# Minibinder variants against a DUF2935 protein

The target is a DUF2935 domain-containing protein from the Terrabacteria group.

Target sequence: MREAILYLRMVQRIQNREVINLEQEVYEQEAFWNRIMAEHSLFIRGLLDPTEYEFIVTANNFANEFNELTVEAIEALEKTLPLQAVTDESIKATIEIRNFKQQGTQGLLECKIRSIIIPLLGDHVLREANHYLRLLSLFKCI

Starting binder sequence: SPAERRRRQAAFYIQMVDEMGSAVFVAAGIDPDDPLFRALGSPEEVERARRLKESIKRSAAAAVRDRFRN

Predicted structure:
Amino acid sequence: MREAILYLRMVQRIQNREVINLEQEVYEQEAFWNRIMAEHSLFIRGLLDPTEYEFIVTANNFANEFNELTVEAIEALEKTLPLQAVTDESIKATIEIRNFKQQGTQGLLECKIRSIIIPLLGDHVLREANHYLRLLSLFKCI
Amino acid sequence: SPAERRRRQAAFYIQMVDEMGSAVFVAAGIDPDDPLFRALGSPEEVERARRLKESIKRSAAAAVRDRFRN
Repeated sequence: MREAILYLRMVQRIQNREVINLEQEVYEQEAFWNRIMAEHSLFIRGLLDPTEYEFIVTANNFANEFNELTVEAIEALEKTLPLQAVTDESIKATIEIRNFKQQGTQGLLECKIRSIIIPLLGDHVLREANHYLRLLSLFKCI
Repeated sequence: SPAERRRRQAAFYIQMVDEMGSAVFVAAGIDPDDPLFRALGSPEEVERARRLKESIKRSAAAAVRDRFRN
């Protein structure tokens, strides 16, 4: 899938001894994962029962926020900018969405949220947010 | 020091390829640590995925170490 292609490209650059551009690697990863977080937010918004107004609004806000962060990462990549607040903003937003996904998954398990989202799917998207947070932590330490 | 900088760079890439390698298996739905895959897969499929995951991550880490050895 898209994740496998990004991973293989990164490993191939290392194996082929290509010149390493750390800023480019970071912004490519942030553009990709911010888009994934936006896509997850759209899935959640569309799969909640219409009566779950607060959860729907929250998911919609995350989708907009991560769409904006995706654009910012792409612009930073195109302009070859030094590492910027995009990483800090992505960390903050991803912590928030990860907490939202965790609360949502727990609510599904306790049958408190009306949705067709099964708990295992909720756990799956939570695991991807956790992976992104670990990557962002590495980017922050550059 | 230049040597310390190279070591930090190598450590960073080792961690990054490790996290990305794990994420690939999660996204593909074949992560041996994913409860959904463990529930749906046979024990043989789960073990095969575990061995593959470990092999791929080991190979990627070796590539990083080789890249930064000199």

Every structure and shift in binding described here is a computed prediction, not a measurement.

## The middle of helix 1

Binder Gly21 only grazes target Tyr7, so how does p.Gly21Leu affect the bound state? The complex is predicted to be greatly stabilised, and this candidate becomes the working design. Leu21 rests against Tyr7, while binder Tyr13 gains hydrogen bonds to target Glu25 and the Met10 backbone. Leucine probably covers exposed aromatic surface and supports the helix better than flexible glycine.

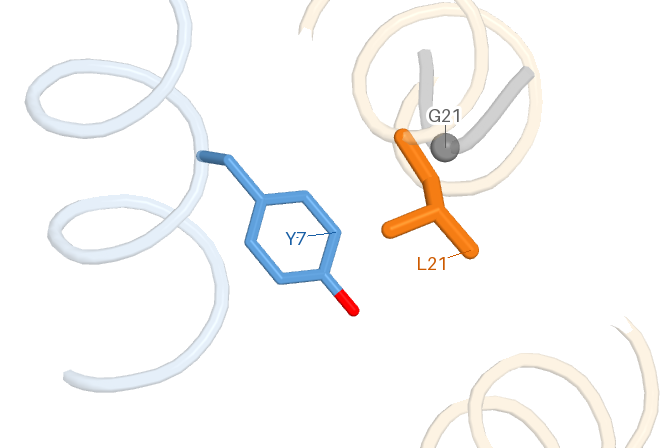
The p.Gly21Leu change, with the old residue in gray, the new one in orange and target Tyr7 in blue. Each close-up shows one of several predicted models, with close polar atoms joined by dashes; a bond that most other predictions lack is treated as absent in the text.

Besides making those hydrogen bonds, binder Tyr13 touches target Ile14, Ile20 and Leu22. Is binding weaker or stronger after p.Tyr13Phe? Weaker, by prediction, so tyrosine stays. Phe13 meets target Met10 and Ile20 but has no hydroxyl for either bond, which may explain the loss.

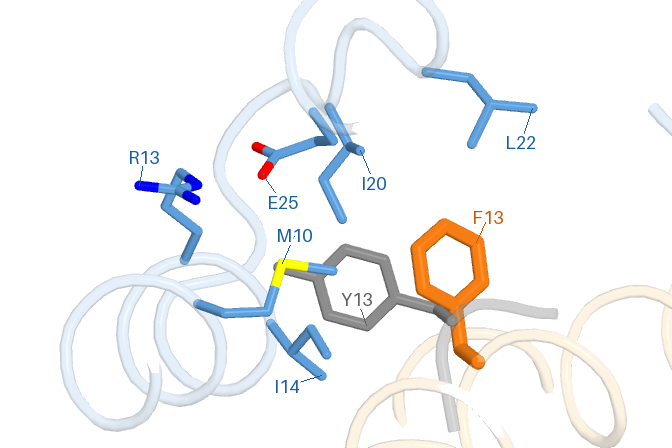
The p.Tyr13Phe change among target Met10, Ile14, Ile20 and Glu25.

Binder Val17 lies against target Tyr7 and Met10. How does p.Val17Leu compare with the working design? Its predicted affinity is higher, and the change is kept. Leu17 has the same partners, while binder Met16 now reaches target Leu135. Valine branches at its beta carbon, close to the backbone, and removing that branch may ease the fit within the helix.

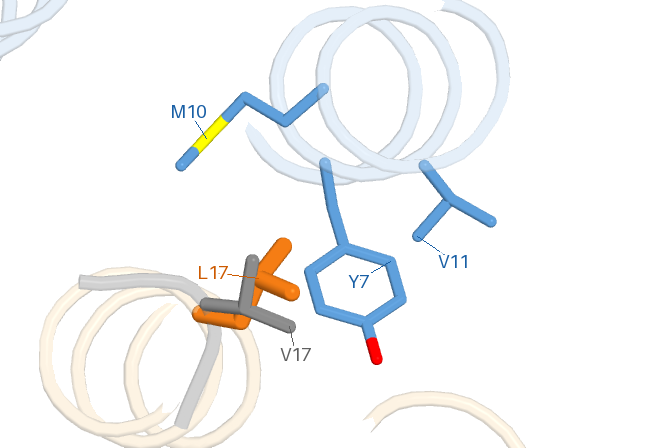
The p.Val17Leu change beside target Tyr7, Met10 and Val11.

With Leu17 in place, binder Tyr13 still bonds to target Met10 and Glu25. What does p.Tyr13Phe do to this complex? It destabilises the modelled bound state and is dropped. The ring touches target Met10, Ile20 and Leu22, but nonpolar contact apparently cannot replace what the hydroxyl contributes.

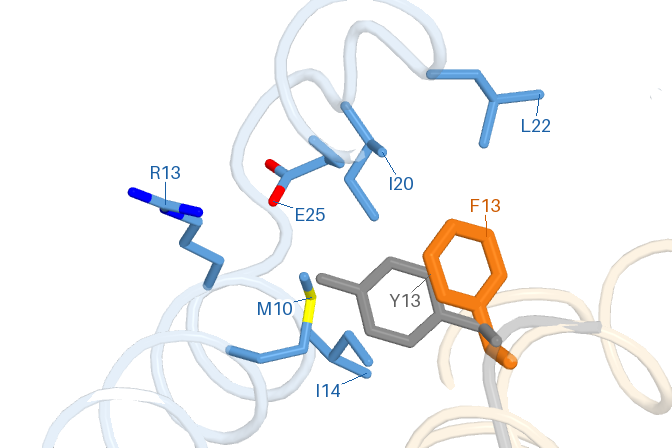
The p.Tyr13Phe change near target Met10, Ile20, Leu22 and Glu25.

Binder Leu17 contacts target Tyr7 and Met10, and Leu36 in binder helix 2 skims target Leu120. Does p.Leu17Tyr/p.Leu36Met lower or raise binding? Predicted binding falls, and neither change is kept. Tyr17 leaves Tyr7 for target Val11 and Ile14 and bonds to the Met10 backbone, while Met36 meets target Leu120 and Leu121. Binder Tyr13 loses its hydrogen bonds, suggesting competition between the tyrosines, though neither change is tested alone.

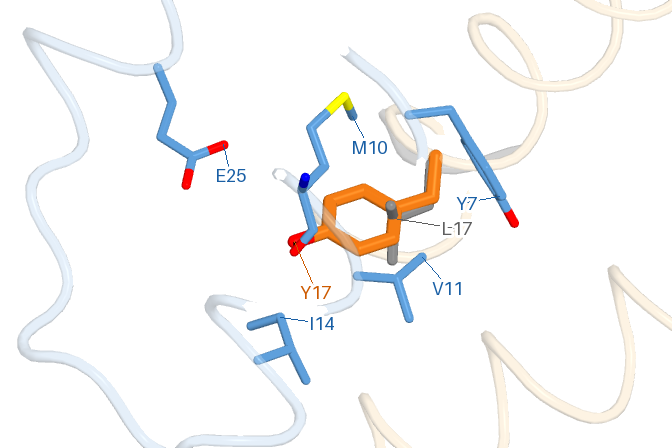
The p.Leu17Tyr change amid target Tyr7, Met10, Val11 and Ile14.

Binder Ala23 touches target Trp33. Where does p.Ala23Met stand against the working design? The two are closely matched in computed affinity, so the working design stands. Methionine extends to target His131 and Tyr132, but binder Phe12 parts from target Phe139 and binder Tyr13 loses its bond to target Met10. Gains and losses may cancel.

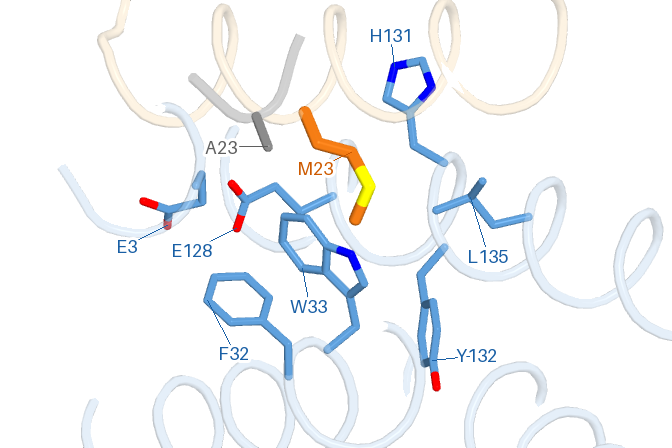
The p.Ala23Met change facing target Trp33, His131 and Tyr132.

Binder Leu17 and Leu21 share target Tyr7, and Leu17 also touches target Met10. How does the bound state respond to p.Leu17Ile/p.Leu21Phe? It is predicted to be less stable, so both leucines remain. The new residues keep the same partners, but binder Ile56 loses contact with Tyr7. Either the beta branch or the bulky ring could disturb the fit, and this pair cannot separate them.

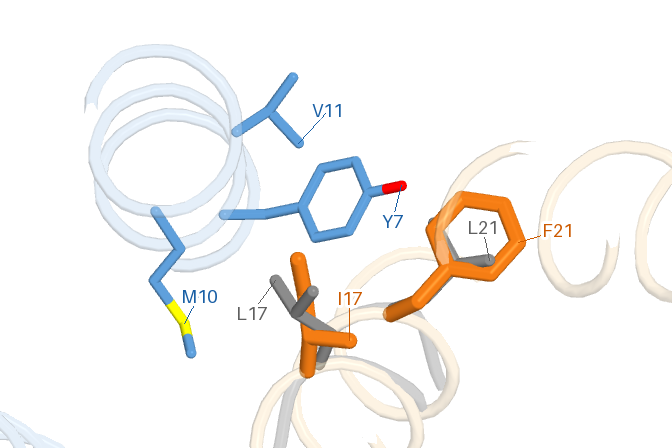
The p.Leu17Ile/p.Leu21Phe changes beside target Tyr7, Met10 and Val11.

## The loop and the nonpolar helix faces

Asp33, in the binder loop after helix 1, has a backbone hydrogen bond with target Arg127. Is binding lower or higher after p.Asp33Leu? Neither: the prediction is essentially the same, and Asp33 stays. Leucine finds no lasting partner, and the salt bridge from binder Asp31 to Arg127 disappears. These polar links may add little because water competes for them.

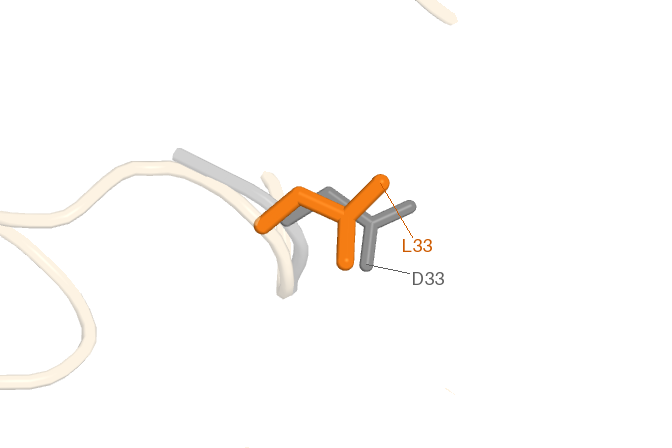
The p.Asp33Leu change, with the old binder laid onto the new pose and no target residue near enough to draw.

In helix 1, binder Met20 nestles among target Glu3, Leu6, Tyr7, Met10 and Phe32. How does p.Met20Phe measure up? It falls short of the working design in predicted affinity and is set aside. The ring gives up Glu3 and reaches target Gln29 and Trp33, while binder Met16 loses target Leu135. Flexible methionine probably follows this pocket's shape better than a rigid ring.

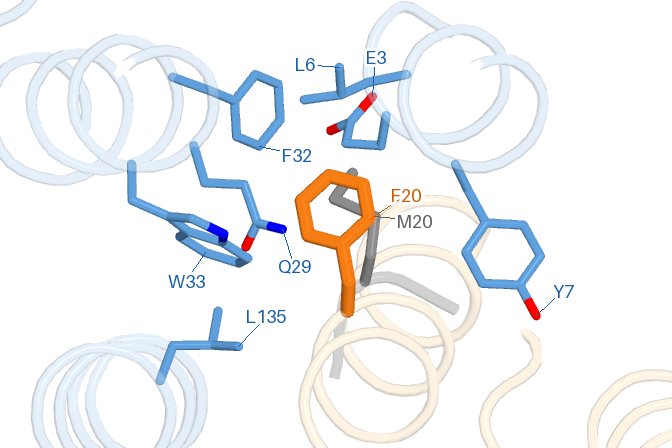
The p.Met20Phe change among target Leu6, Tyr7, Gln29, Phe32 and Trp33.

Val64, in binder helix 3, leans on target Ile14. What is the impact of p.Val64Phe on the bound state? The modelled complex is strongly destabilised, so valine stays. Phe64 still touches Ile14, and binder Tyr13 loses its bond to target Glu25. Crowding is plausible, although the contacts hardly explain so large a drop.

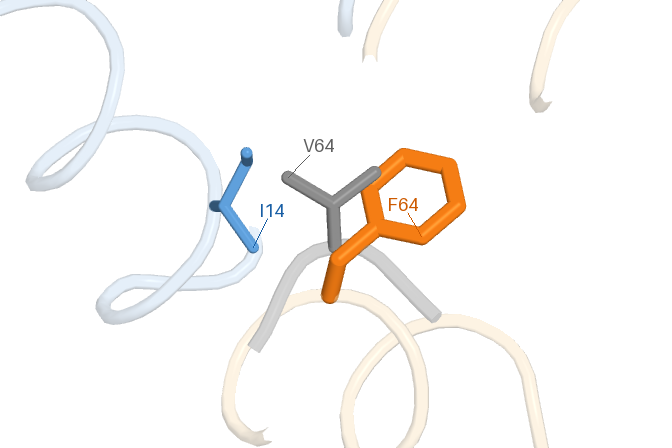
The p.Val64Phe change next to target Ile14.

Back in helix 1, binder Met16 spans target Met10, Glu25, Leu135 and Phe139. Does binding fall or rise with p.Met16Leu? It is predicted to hold about level, and methionine is retained. Of those partners, Leu16 keeps only Phe139, which suggests that the longer reach is dispensable.

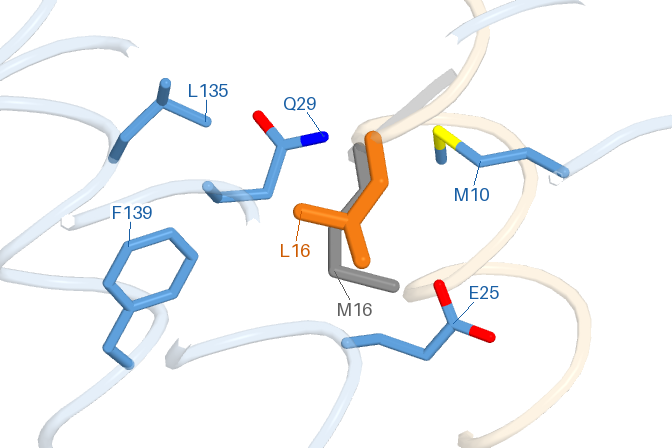
The p.Met16Leu change near target Met10, Glu25, Leu135 and Phe139.

One turn earlier, binder Phe12 covers target Leu22, Val26, Leu138, Phe139 and Ile142. How does p.Phe12Glu compare with the working design? Its expected affinity is lower, and it is not adopted. Glu12 merely brushes Leu138 and Ile142, probably because a charged carboxylate prefers water to this oily patch.

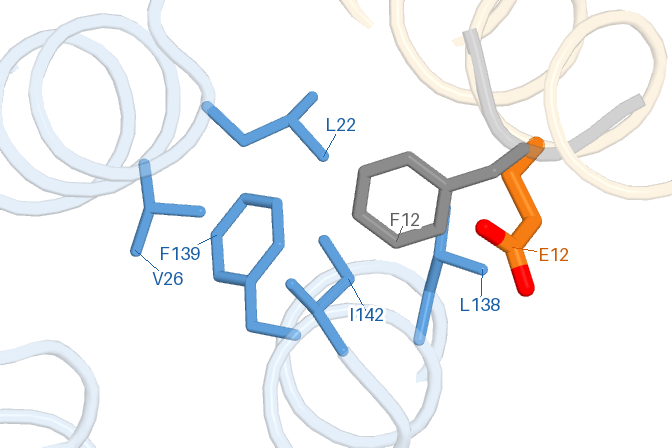
The p.Phe12Glu change amid target Leu22, Val26, Leu138, Phe139 and Ile142.

Binder Leu17 offers nonpolar contact to target Tyr7 and Met10. What happens to the bound state with p.Leu17Ser? Its computed stability is about the same, and leucine stays. Ser17 hydrogen-bonds to Tyr7, perhaps making up for the lost packing. Like leucine, serine has no beta branch, so shape may matter more than size here.

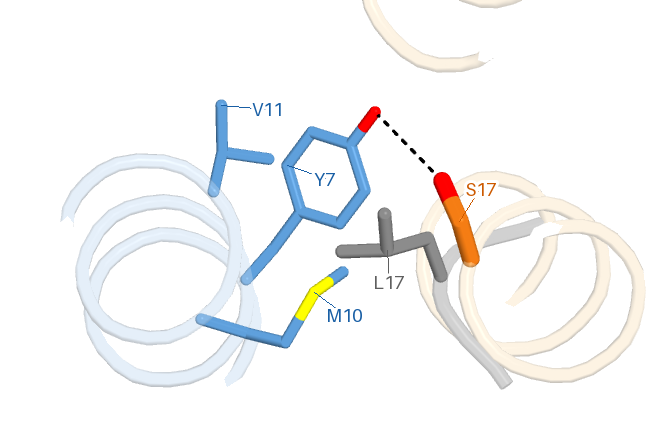
The p.Leu17Ser change beside target Tyr7, Met10 and Val11.

## The C-terminal part of helix 1 and the polar edges

Binder Ala23 touches target Trp33, and Asp34 in the binder loop hydrogen-bonds to target His124. Is binding lower or higher after p.Ala23Met/p.Asp34Ser? Higher, by prediction, and both changes enter the working design. Met23 contacts target Trp33, His131, Tyr132 and Leu135, while Ser34 bonds to target Asp123 and lies against Arg127. Since p.Ala23Met alone makes little difference, the gain appears to need Ser34, alone or with methionine, possibly because it removes a negative charge near Asp123. Binder Tyr13 loses its hydrogen bonds here, so those bonds may not fully explain the preference for tyrosine.

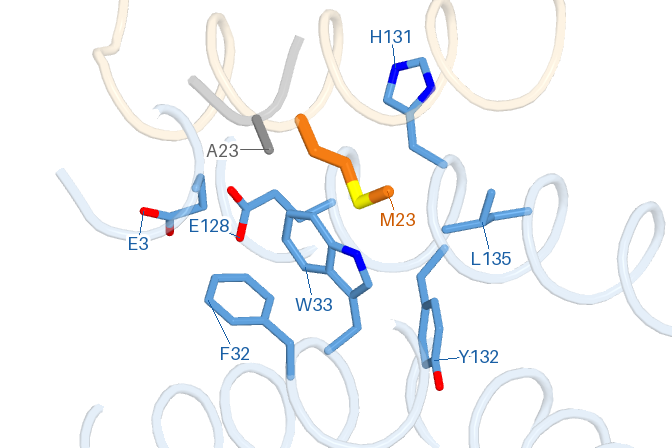
The p.Ala23Met change among target Trp33, His131, Tyr132 and Leu135.

In helix 3, binder Arg67 runs along target Ile14, Arg17 and Ile20 and bonds to the target backbone at Arg13 and Glu18. How does p.Arg67Ala fare against the working design? It falls far short in predicted affinity, so arginine stays. Alanine scarcely reaches Ile14 and Arg17, and binder Asp66 loses its backbone bond to Arg17. Arginine's length and hydrogen bonds seem to outweigh repulsion from that nearby positive charge.

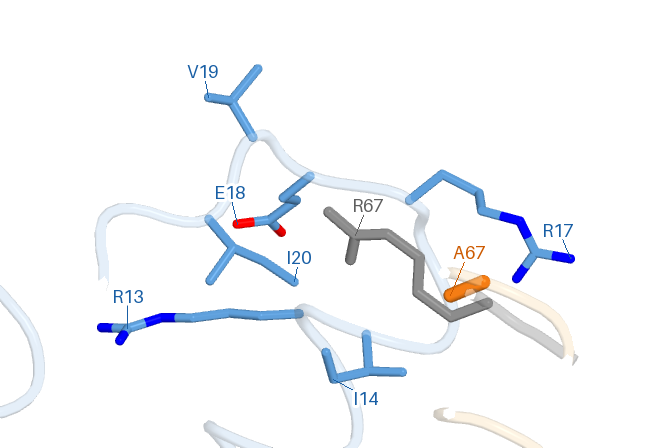
The p.Arg67Ala change near target Arg13, Ile14, Arg17, Glu18 and Ile20.

In helix 1, binder Gln15 touches target Leu138, and binder Met23 sits among target Trp33, His131, Tyr132 and Leu135. How does p.Gln15Met/p.Met23Val affect the bound state? It destabilises the modelled complex, and neither change is kept. Met15 retains Leu138, while Val23 trades Tyr132 and Leu135 for target Glu3 and Glu128. Short, branched valine may fill the site poorly, but Met15 could also contribute.

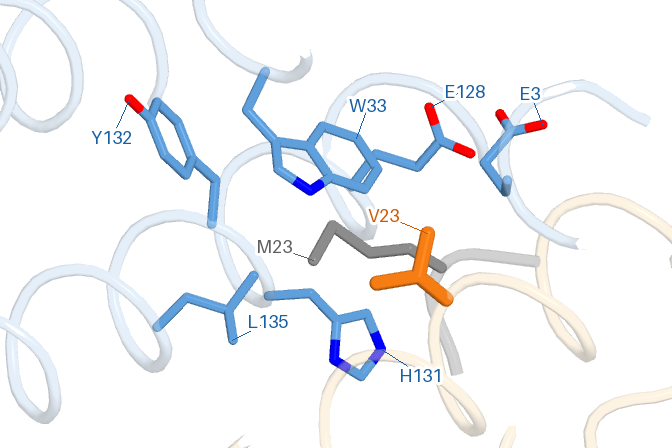
The p.Met23Val change amid target Glu3, Trp33, Glu128, His131 and Tyr132.

Binder Val24 fits against target Glu3 and Ala4. Does p.Val24His weaken or strengthen binding? Predicted binding is much weaker, and valine remains. His24 keeps only Ala4, and binder Met23, Ala28 and Ser34 lose contact with target Leu135, Met1 and Arg127, respectively. The larger, polar ring probably pushes these closely spaced surfaces apart.

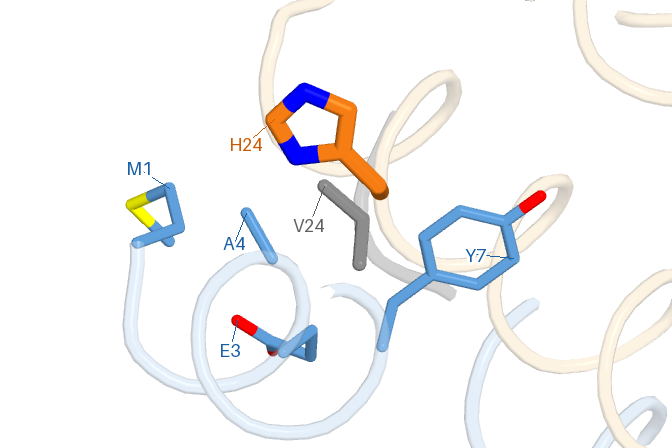
The p.Val24His change beside target Met1, Glu3, Ala4 and Tyr7.

## The whole interface

The best candidate overall carries p.Val17Leu/p.Gly21Leu/p.Ala23Met/p.Asp34Ser and is predicted to bind far better than the starting binder.

Final binder sequence: SPAERRRRQAAFYIQMLDEMLSMVFVAAGIDPDSPLFRALGSPEEVERARRLKESIKRSAAAAVRDRFRN

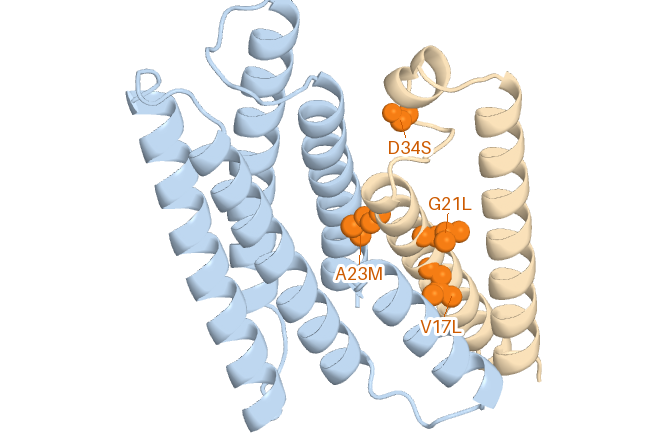
The final complex, with the target in pale blue, the binder in pale orange and side chains that differ from the start as orange spheres.

The predictions favor a mostly nonpolar face on binder helix 1: Phe12 on the patch around target Phe139, tyrosine at 13, flexible Met20, Leu21 over target Tyr7, and compact Val24. Position 17 prefers leucine to valine but accepts serine, and Met23 is favored when paired with a small, neutral Ser34 in the loop. On helix 3, they favor a small nonpolar residue at 64 and an arginine at 67 that reaches the target backbone. Positions 16 and 33 tolerate leucine.

They argue against glutamate at 12, removing the hydroxyl at 13, glycine at 21, rings at 20, 24 or 64, and trimming Arg67 to alanine.